The site considered here, on a DUF6922 domain-containing protein from Bacteroidota, poses a mixed chemical problem. Much of it is loop, with aromatic side chains set among acidic and basic ones. An antibody has to cover those greasy surfaces without stranding charged groups away from water.

The target sequence is: MEAAAEKSADNIATIFPKELFWDVNPSHLDVQEDKDLIIPRALYATTESTFTSDIMRLERLYKRTEIVKELKSTKERISNMVCTMVAKRYQIKHFSRY

The starting antibody Fv is: VH: QVQLQESGPGLVKPSETLSLTCTVSGFSVTDYALHWVRQAPGKGLEWLGVIATDGGTAYNTPFTSRLTISVDTSKNQFSLKLSSVTAADTAVYYCARMTYYALDHWGQGTLVTVSS VL: EIVLTQSPDFQSVTPKEKVTITCRASQSEGGKFHWYQQKPDQSPKLLIKHADTLESGIPSRFSGSGSGTDFTLTINSLEAEDAATYYCQQELPKRVTFGQGTKLEIK

A model of the two together, with the target as the first chain:
């Protein structure tokens, strides 16, 4: 019966800056069902100086394969700079979003 | 279950403030970004502005000096005020909910006529 | 500012024909594109989100495609109930733009 008491551990609203979710309340997002939104949104405002902390925050929730899959297929405006840094970090072929 | 309904005066005098309220049900006004869109008779859709889930607003450029969008969480409503209206502001006004970047739920619209 | 230009402005069509409506953005900003249907005296209704994803409950004869600045709505085998005005719409964070509309009438 721990499920009801620990739901705050999966609360996207407490893990990520609320500004990233201007269009939907992040307290209603599910880590597994909404990863196609959460993963790209987590890196939406990422810069070269914030990349390491931003990607490590994502890595606490998702495997690298999930992160790469969602970044490659997303309709979000993820910068090509972020795609380059992800590809470098994970030692995979370069990809871009648009 | 998700519904949006516009309400307010159907007639507004020139130079006065047009004031509309959107009452929502099936969700809280703080759950989604909420938009106002209008349509002049025989014309296309014109986006007016949005209120984000954190209360931040953004307005279409022609309206930045005249438009205010606000939320009343206690009544589960959000509102539009458009000051200094002219006949050019005669339109059907829609409120709409954005889900995942698309305006997927719309109110039925309310006609506001600006006339002496 | 981004201007969305739809083509054609108006088309009179025969049932069962294939209809193509285009939307061109004045510049590419990587925004999200959506298509709406509006019947006379009704609210707009979302048809296609994210350029190519059919909204739940929309008939499969509707489809969307495109990227960059050029987007297309296709109606395969037009039905009489499809007589309406169609709008493309670009979404950017906290900013929405609509095309001028395309009116379809049935012959």
């Amino acid at each position: 019966m721990e499920a009801a008491a620990e739901k705050s551990a999966d609360n996207i609203a407490t893990i990520f800056p609320k500004e990233l979710f201007w269009d939907v309340n992040p307290s209603h997002l599910d880590v597994q069902e909404d990863k196609d939104l959460i993963i790209p949104r987590a890196l939406y405002a990422t810069t070269e100086s914030t990349f390491t902390s931003d990607i490590m925050r994502l890595e606490r929730l998702y495997k690298r394969t999930e992160i790469v899959k969602e970044l490659k297929s997303t309709k979000e405006r993820i910068s090509n700079m972020v795609c380059t840094m992800v590809a470098k970090r994970y030692q995979i072929k370069h990809f871009s979003r648009y | 279950q998700v519904q949006l309904q516009e309400s307010g005066p159907g007639l507004v005098k020139p130079s006065e403030t047009l004031s509309l309220t959107c009452t929502v049900s099936g969700f809280s006004v703080t759950d989604y970004a909420l938009h106002w869109v209008r349509q002049a008779p025989g014309k296309g859709l014109e986006w007016l502005g949005v209120i984000a889930t954190d209360g931040g607003t953004a307005y279409n450029t022609p309206f930045t000096s005249r438009l205010t969008i606000s939320v009343d969480t206690s009544k589960n409503q959000f509102s539009l005020k458009l000051s200094s209206v002219t006949a050019a502001d005669t339109a059907v006004y829609y409120c709409a909910r954005m889900t995942y970047y698309a305006l997927d739920h719309w109110g039925q619209g309310t006609l506001v006529t600006v006339s002496s | 500012e981004i201007v969305l230009t739809q083509s054609p402005d108006f088309q009179s069509v025969t049932p069962k024909e294939k209809v193509t409506i285009t939307c061109r953005a004045s510049q590419s900003e990587g925004g999200k594109f959506h298509w709406y249907q509006q019947k006379p005296d009704q609210s707009p209704k979302l048809l296609i989100k994210h350029a190519d994803t059919l909204e739940s409950g929309i008939p499969s004869r509707f489809s969307g495609s495109g990227s960059g600045t050029d987007f297309t709505l296709t109606i395969n085998s037009l039905e009489a109930e499809d007589a309406a005005t169609y709008y493309c719409q670009q979404e950017l964070p906290k900013r929405v733009t609509f095309g001028q509309g395309t009116k379809l009438e049935i012959k």

Residues are numbered sequentially along each chain, with HC and LC marking the antibody's heavy and light chains. Every structure and binding effect below comes from computation, and none from measurement. Each variant is compared with the parent, the best design up to that point.

## HC positions 52 and 53

What happens when HC alanine 52 goes to valine and HC threonine 53 to leucine? The variant is expected to be a weaker binder. In the parent, HC Ala52 rests against target Trp22, while HC Thr53 hydrogen-bonds to the backbone of target Phe21 and Trp22. The variant cannot be placed reliably on the target. Added bulk and the lost hydroxyl are both plausible causes.

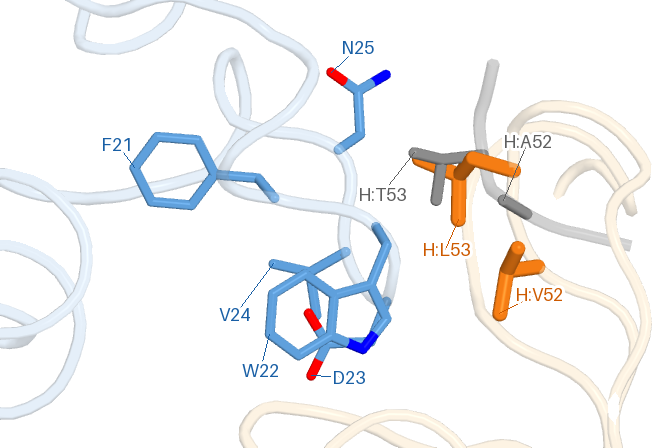
HC alanine 52 to valine and threonine 53 to leucine beside target Phe21 to Asn25, with old side chains gray, new ones orange and target residues blue. Here and below, any dashes link polar atoms that lie close in one sampled model; the text counts only contacts that most of the models share.

## HC position 31

Does changing HC aspartate 31 to asparagine matter? It does: a weaker binder is expected. The aspartate makes a backbone-to-backbone hydrogen bond with target Asn25, which asparagine could also make. With no dependable model of the new complex, the contacts leave this loss unexplained.

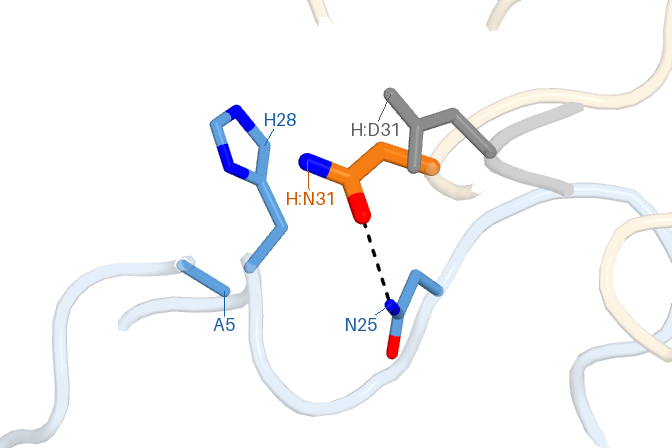
HC aspartate 31 to asparagine, with target Asn25 and His28.

## HC position 53 and LC position 32

How does HC threonine 53 to serine fare alongside LC lysine 32 to tyrosine? This pair is expected to bind more weakly, and its docking is uncertain. Serine keeps the hydroxyl but drops a methyl group beside the target's Trp22 loop. Tyrosine replaces a lysine that lies against target Lys75 and Glu76. Either substitution could be responsible.

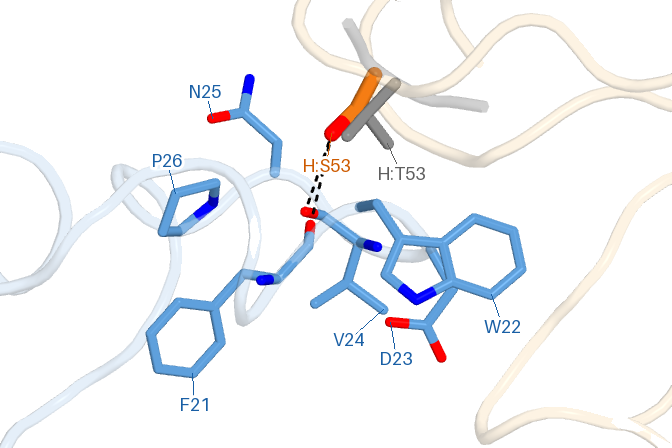
HC threonine 53 to serine, with target Phe21 to Pro26.

## HC positions 33 and 100

What about HC alanine 33 to tyrosine with HC tyrosine 100 to arginine? The result is expected to be a weaker binder. In the parent, HC Ala33 nestles against target Trp22 and Asp23, and HC Tyr100 touches target Leu37. No trustworthy arrangement emerges for the variant. A ring may not fit in the alanine's place, though the pair cannot establish that.

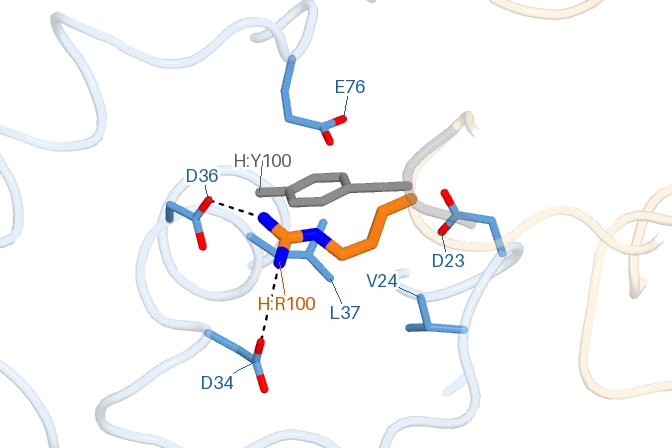
HC tyrosine 100 to arginine, with target Asp34, Asp36 and Leu37.

## HC positions 50 and 101

What follows from HC valine 50 to tyrosine and HC tyrosine 101 to arginine? Binding is expected to weaken. HC Val50 only grazes target Trp22, but HC Tyr101 presses against it and hydrogen-bonds to target Arg41 and Glu76. The new geometry is unresolved, so a lost ring, repulsion from target Arg41 and crowding at HC position 50 all remain possible causes.

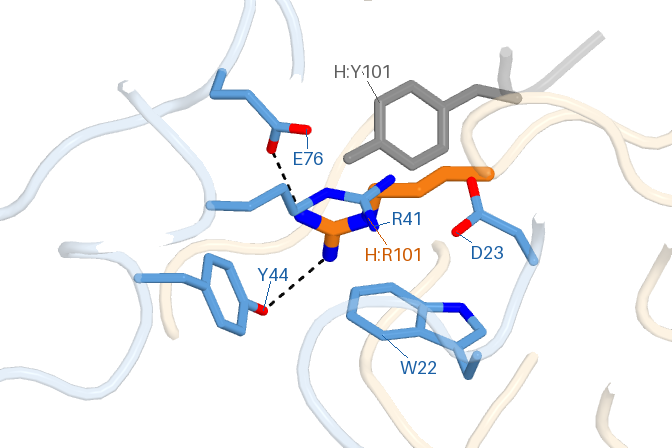
HC tyrosine 101 to arginine, with target Trp22, Arg41 and Glu76.

## LC position 92

How does the site respond to LC leucine 92 to aspartate? The variant is expected to be a weaker binder. The leucine lies against target Arg77, which might seem to invite an acid, yet no reliable complex is obtained. Arginine also offers a hydrocarbon stem, and leucine may suit that surface better.

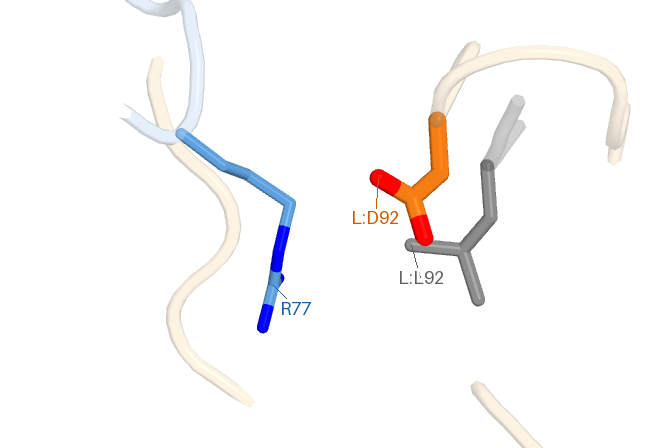
LC leucine 92 to aspartate, with target Arg77.

## HC position 100 and LC position 94

What if HC tyrosine 100 goes to valine and LC lysine 94 to asparagine? The expectation is a weaker binder. The parent's side chains touch target Leu37 and Trp22, respectively. Both replacements are shorter and may lose reach, but the variant's placement is too uncertain to tell.

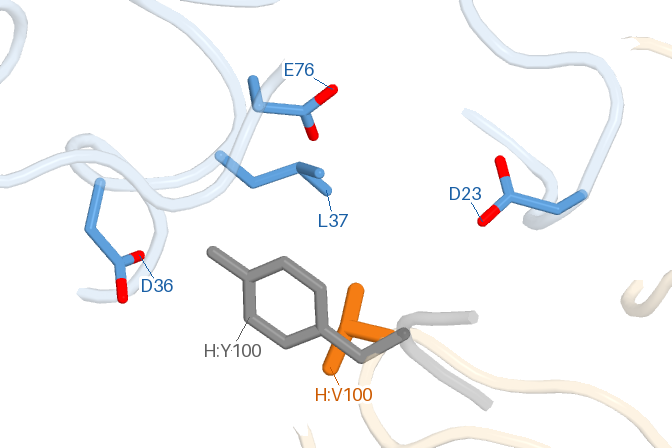
HC tyrosine 100 to valine, overlaid on the parent's pose, with target Asp36 and Leu37.

## HC positions 33 and 52

Where do HC alanine 33 to leucine and HC alanine 52 to valine lead? They are expected to give a weaker binder, with no convincing fit to the target. Both alanines touch target Trp22. Every variant enlarging either one has lost ground, which suggests tight space, although neither is ever changed alone.

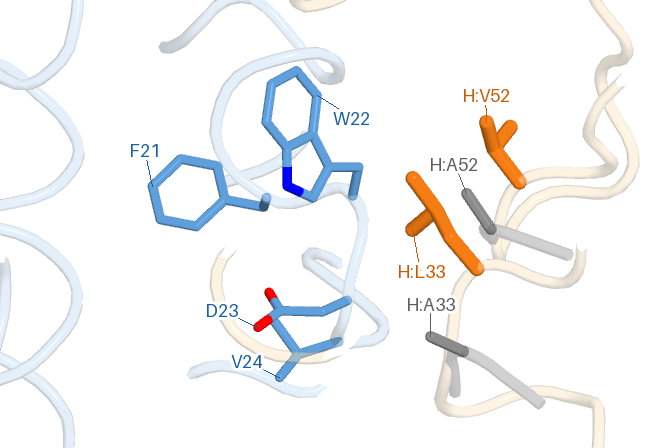
HC alanine 33 to leucine and alanine 52 to valine, with target Phe21 to Val24.

## Histidine at HC position 100

What does HC tyrosine 100 to histidine do? The variant is expected to bind about as well as the parent, so the starting design stays. Histidine gives up the contact with target Leu37, while LC Glu91 and LC Pro93 gain contacts with target Arg77, including a salt bridge from the glutamate. These shifts may offset each other.

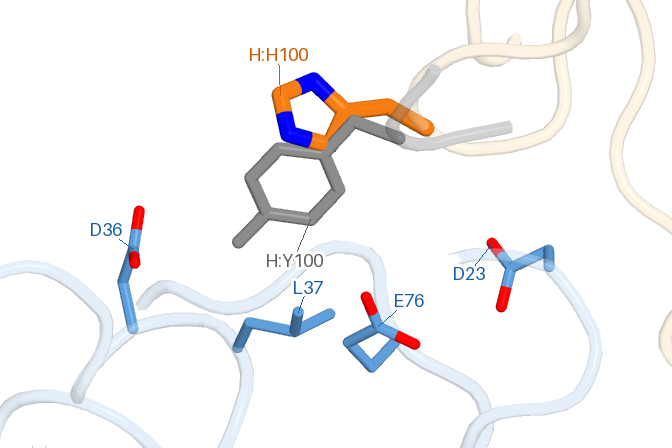
HC tyrosine 100 to histidine, with target Asp36 and Leu37.

## LC positions 29 and 32

What comes of LC glutamate 29 to isoleucine with LC lysine 32 to glutamine? This variant is expected to be a stronger binder and becomes the parent. LC position 29 trades a backbone hydrogen bond to target Arg77 for packing against it. LC Gln32 only brushes target Lys75 and Glu76, where lysine made closer contact. Better packing or less positive charge beside this basic loop could each help.

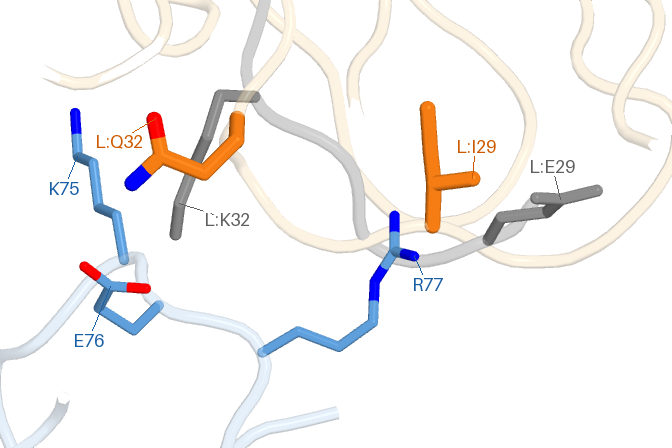
LC glutamate 29 to isoleucine and lysine 32 to glutamine, with target Lys75, Glu76 and Arg77.

## LC position 32

What happens on returning LC glutamine 32 to lysine? A much weaker binder is expected, so glutamine stays. The lysine forms a salt bridge with target Glu76, while LC His50 loses a backbone hydrogen bond to target Lys75. These contacts alone hardly explain so large a drop. Perhaps a positive charge near target Lys75 and Arg77 costs more than the salt bridge repays.

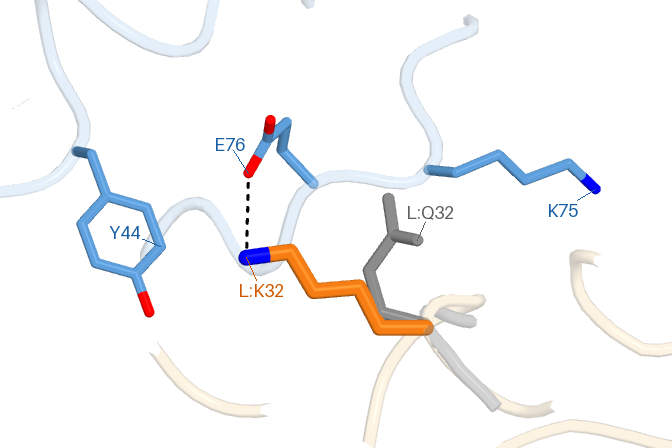
LC glutamine 32 to lysine, with target Tyr44, Lys75 and Glu76.

## HC positions 31 and 101

How do HC aspartate 31 to glycine and HC tyrosine 101 to glutamate perform? The variant is expected to be a far weaker binder, and it finds no credible position on the target. Glycine may loosen the backbone that bonds to target Asn25, while glutamate removes the ring lying against target Trp22. Their effects cannot be separated.

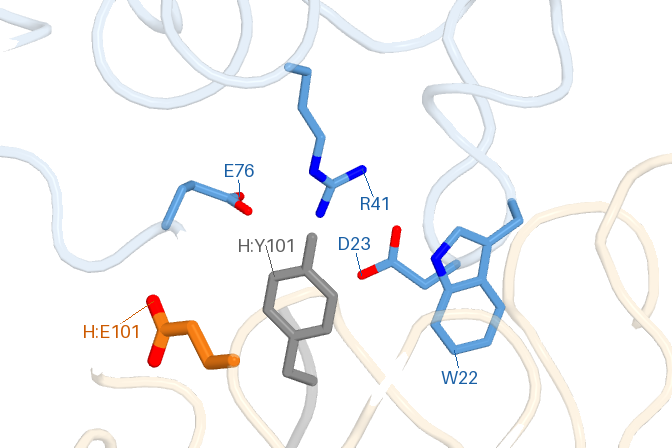
HC tyrosine 101 to glutamate, overlaid on the parent's pose, with target Trp22, Asp23 and Arg41.

## Arginine at HC position 100

What does HC tyrosine 100 to arginine do on its own? It is expected to make a stronger binder and is carried forward. Arginine keeps the contact with target Leu37 and adds a salt bridge to target Asp36, so its long stem and charged tip both appear useful. HC Asp31 also gains contacts with target Asn25. The earlier loss with this arginine may therefore reflect its companion, HC Tyr33, though the parent differed too.

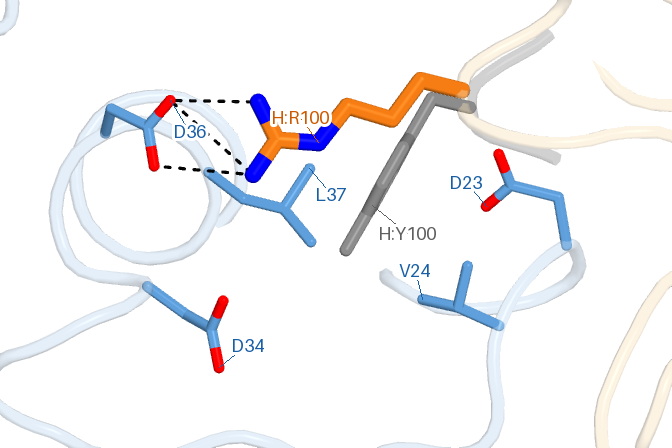
HC tyrosine 100 to arginine, with target Asp23, Asp34, Asp36 and Leu37.

## LC position 93

What is the effect of LC proline 93 to asparagine? The variant is expected to be a stronger binder and takes over as parent. Proline sits against target Trp22 and Tyr44, whereas asparagine scarcely reaches the latter. Elsewhere, HC Thr30, Tyr32 and Tyr101 gain contacts with target Asn25, Val24 and Asp23, respectively, as HC Asp31 loses its recent additions. The benefit may come from the whole interface resettling.

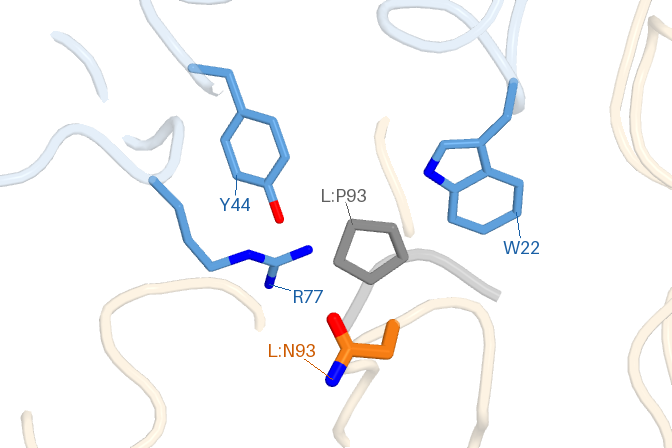
LC proline 93 to asparagine, with target Trp22, Tyr44 and Arg77.

## LC positions 31 and 33

How about LC glycine 31 to tyrosine with LC phenylalanine 33 to leucine? A stronger binder is expected, and both substitutions are kept. The tyrosine lies against target Lys75 and Tyr98, which glycine hardly reaches. LC position 33 has no lasting target contact before or after. The new ring is the more visible explanation, but leucine could contribute by shaping the loop.

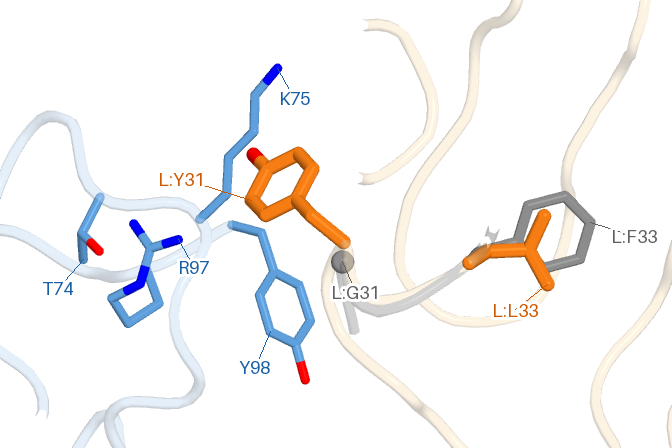
LC glycine 31 to tyrosine and phenylalanine 33 to leucine, with target Lys75 and Tyr98.

## Tryptophan at HC position 100

What results from HC arginine 100 to tryptophan? This variant is expected to be a weaker binder, so arginine remains. Tryptophan contacts target Asp36 and Leu37 and hydrogen-bonds to target Glu76, but gives up the parent's salt bridges to target Asp34 and Asp36. Charge pairing seems more valuable here than a large ring.

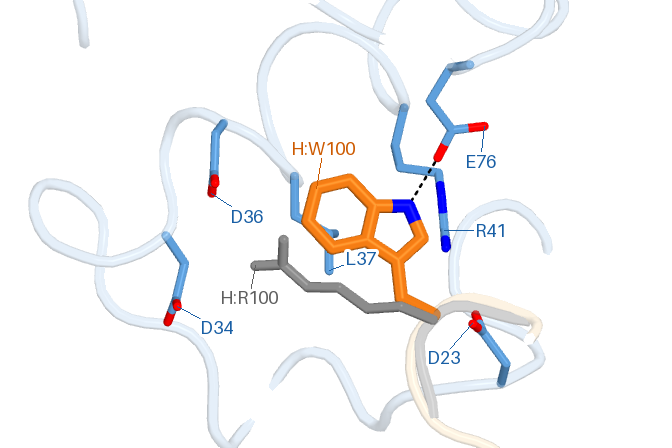
HC arginine 100 to tryptophan, with target Asp34, Asp36, Leu37 and Glu76.

## What the target asks of a binder

The best design combines HC Arg100 with LC Ile29, Tyr31, Gln32, Leu33 and Asn93. It is expected to be a far stronger binder than the start, and its interface is modelled with confidence.

Its sequence is: VH: QVQLQESGPGLVKPSETLSLTCTVSGFSVTDYALHWVRQAPGKGLEWLGVIATDGGTAYNTPFTSRLTISVDTSKNQFSLKLSSVTAADTAVYYCARMTRYALDHWGQGTLVTVSS VL: EIVLTQSPDFQSVTPKEKVTITCRASQSIGYQLHWYQQKPDQSPKLLIKHADTLESGIPSRFSGSGSGTDFTLTINSLEAEDAATYYCQQELNKRVTFGQGTKLEIK

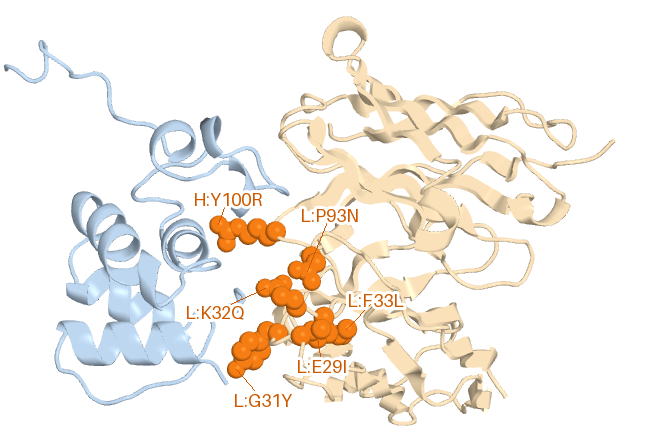
The whole final complex, with the target pale blue, the binder pale orange and side chains that differ from the start as orange spheres.

The predictions favor a close fit around target Trp22 and its loop: small residues at HC positions 33 and 52, threonine at HC 53 to bond with the backbone, and tyrosine at HC 101. Those preferences rest on paired substitutions. Single substitutions support aspartate over asparagine at HC 31, asparagine over proline at LC 93, and arginine at HC 100, facing target Asp34 and Asp36.

Around target Lys75 and Arg77, the favored design uses uncharged side chains: aliphatic at LC 29 and 92, aromatic at LC 31 and glutamine at LC 32. LC Asp52 and Glu91 supply the salt bridges there. The predictions argue against crowding target Trp22, replacing HC Tyr101 with a charged residue, or placing lysine at LC 32 or aspartate at LC 92 simply because an opposite charge lies nearby.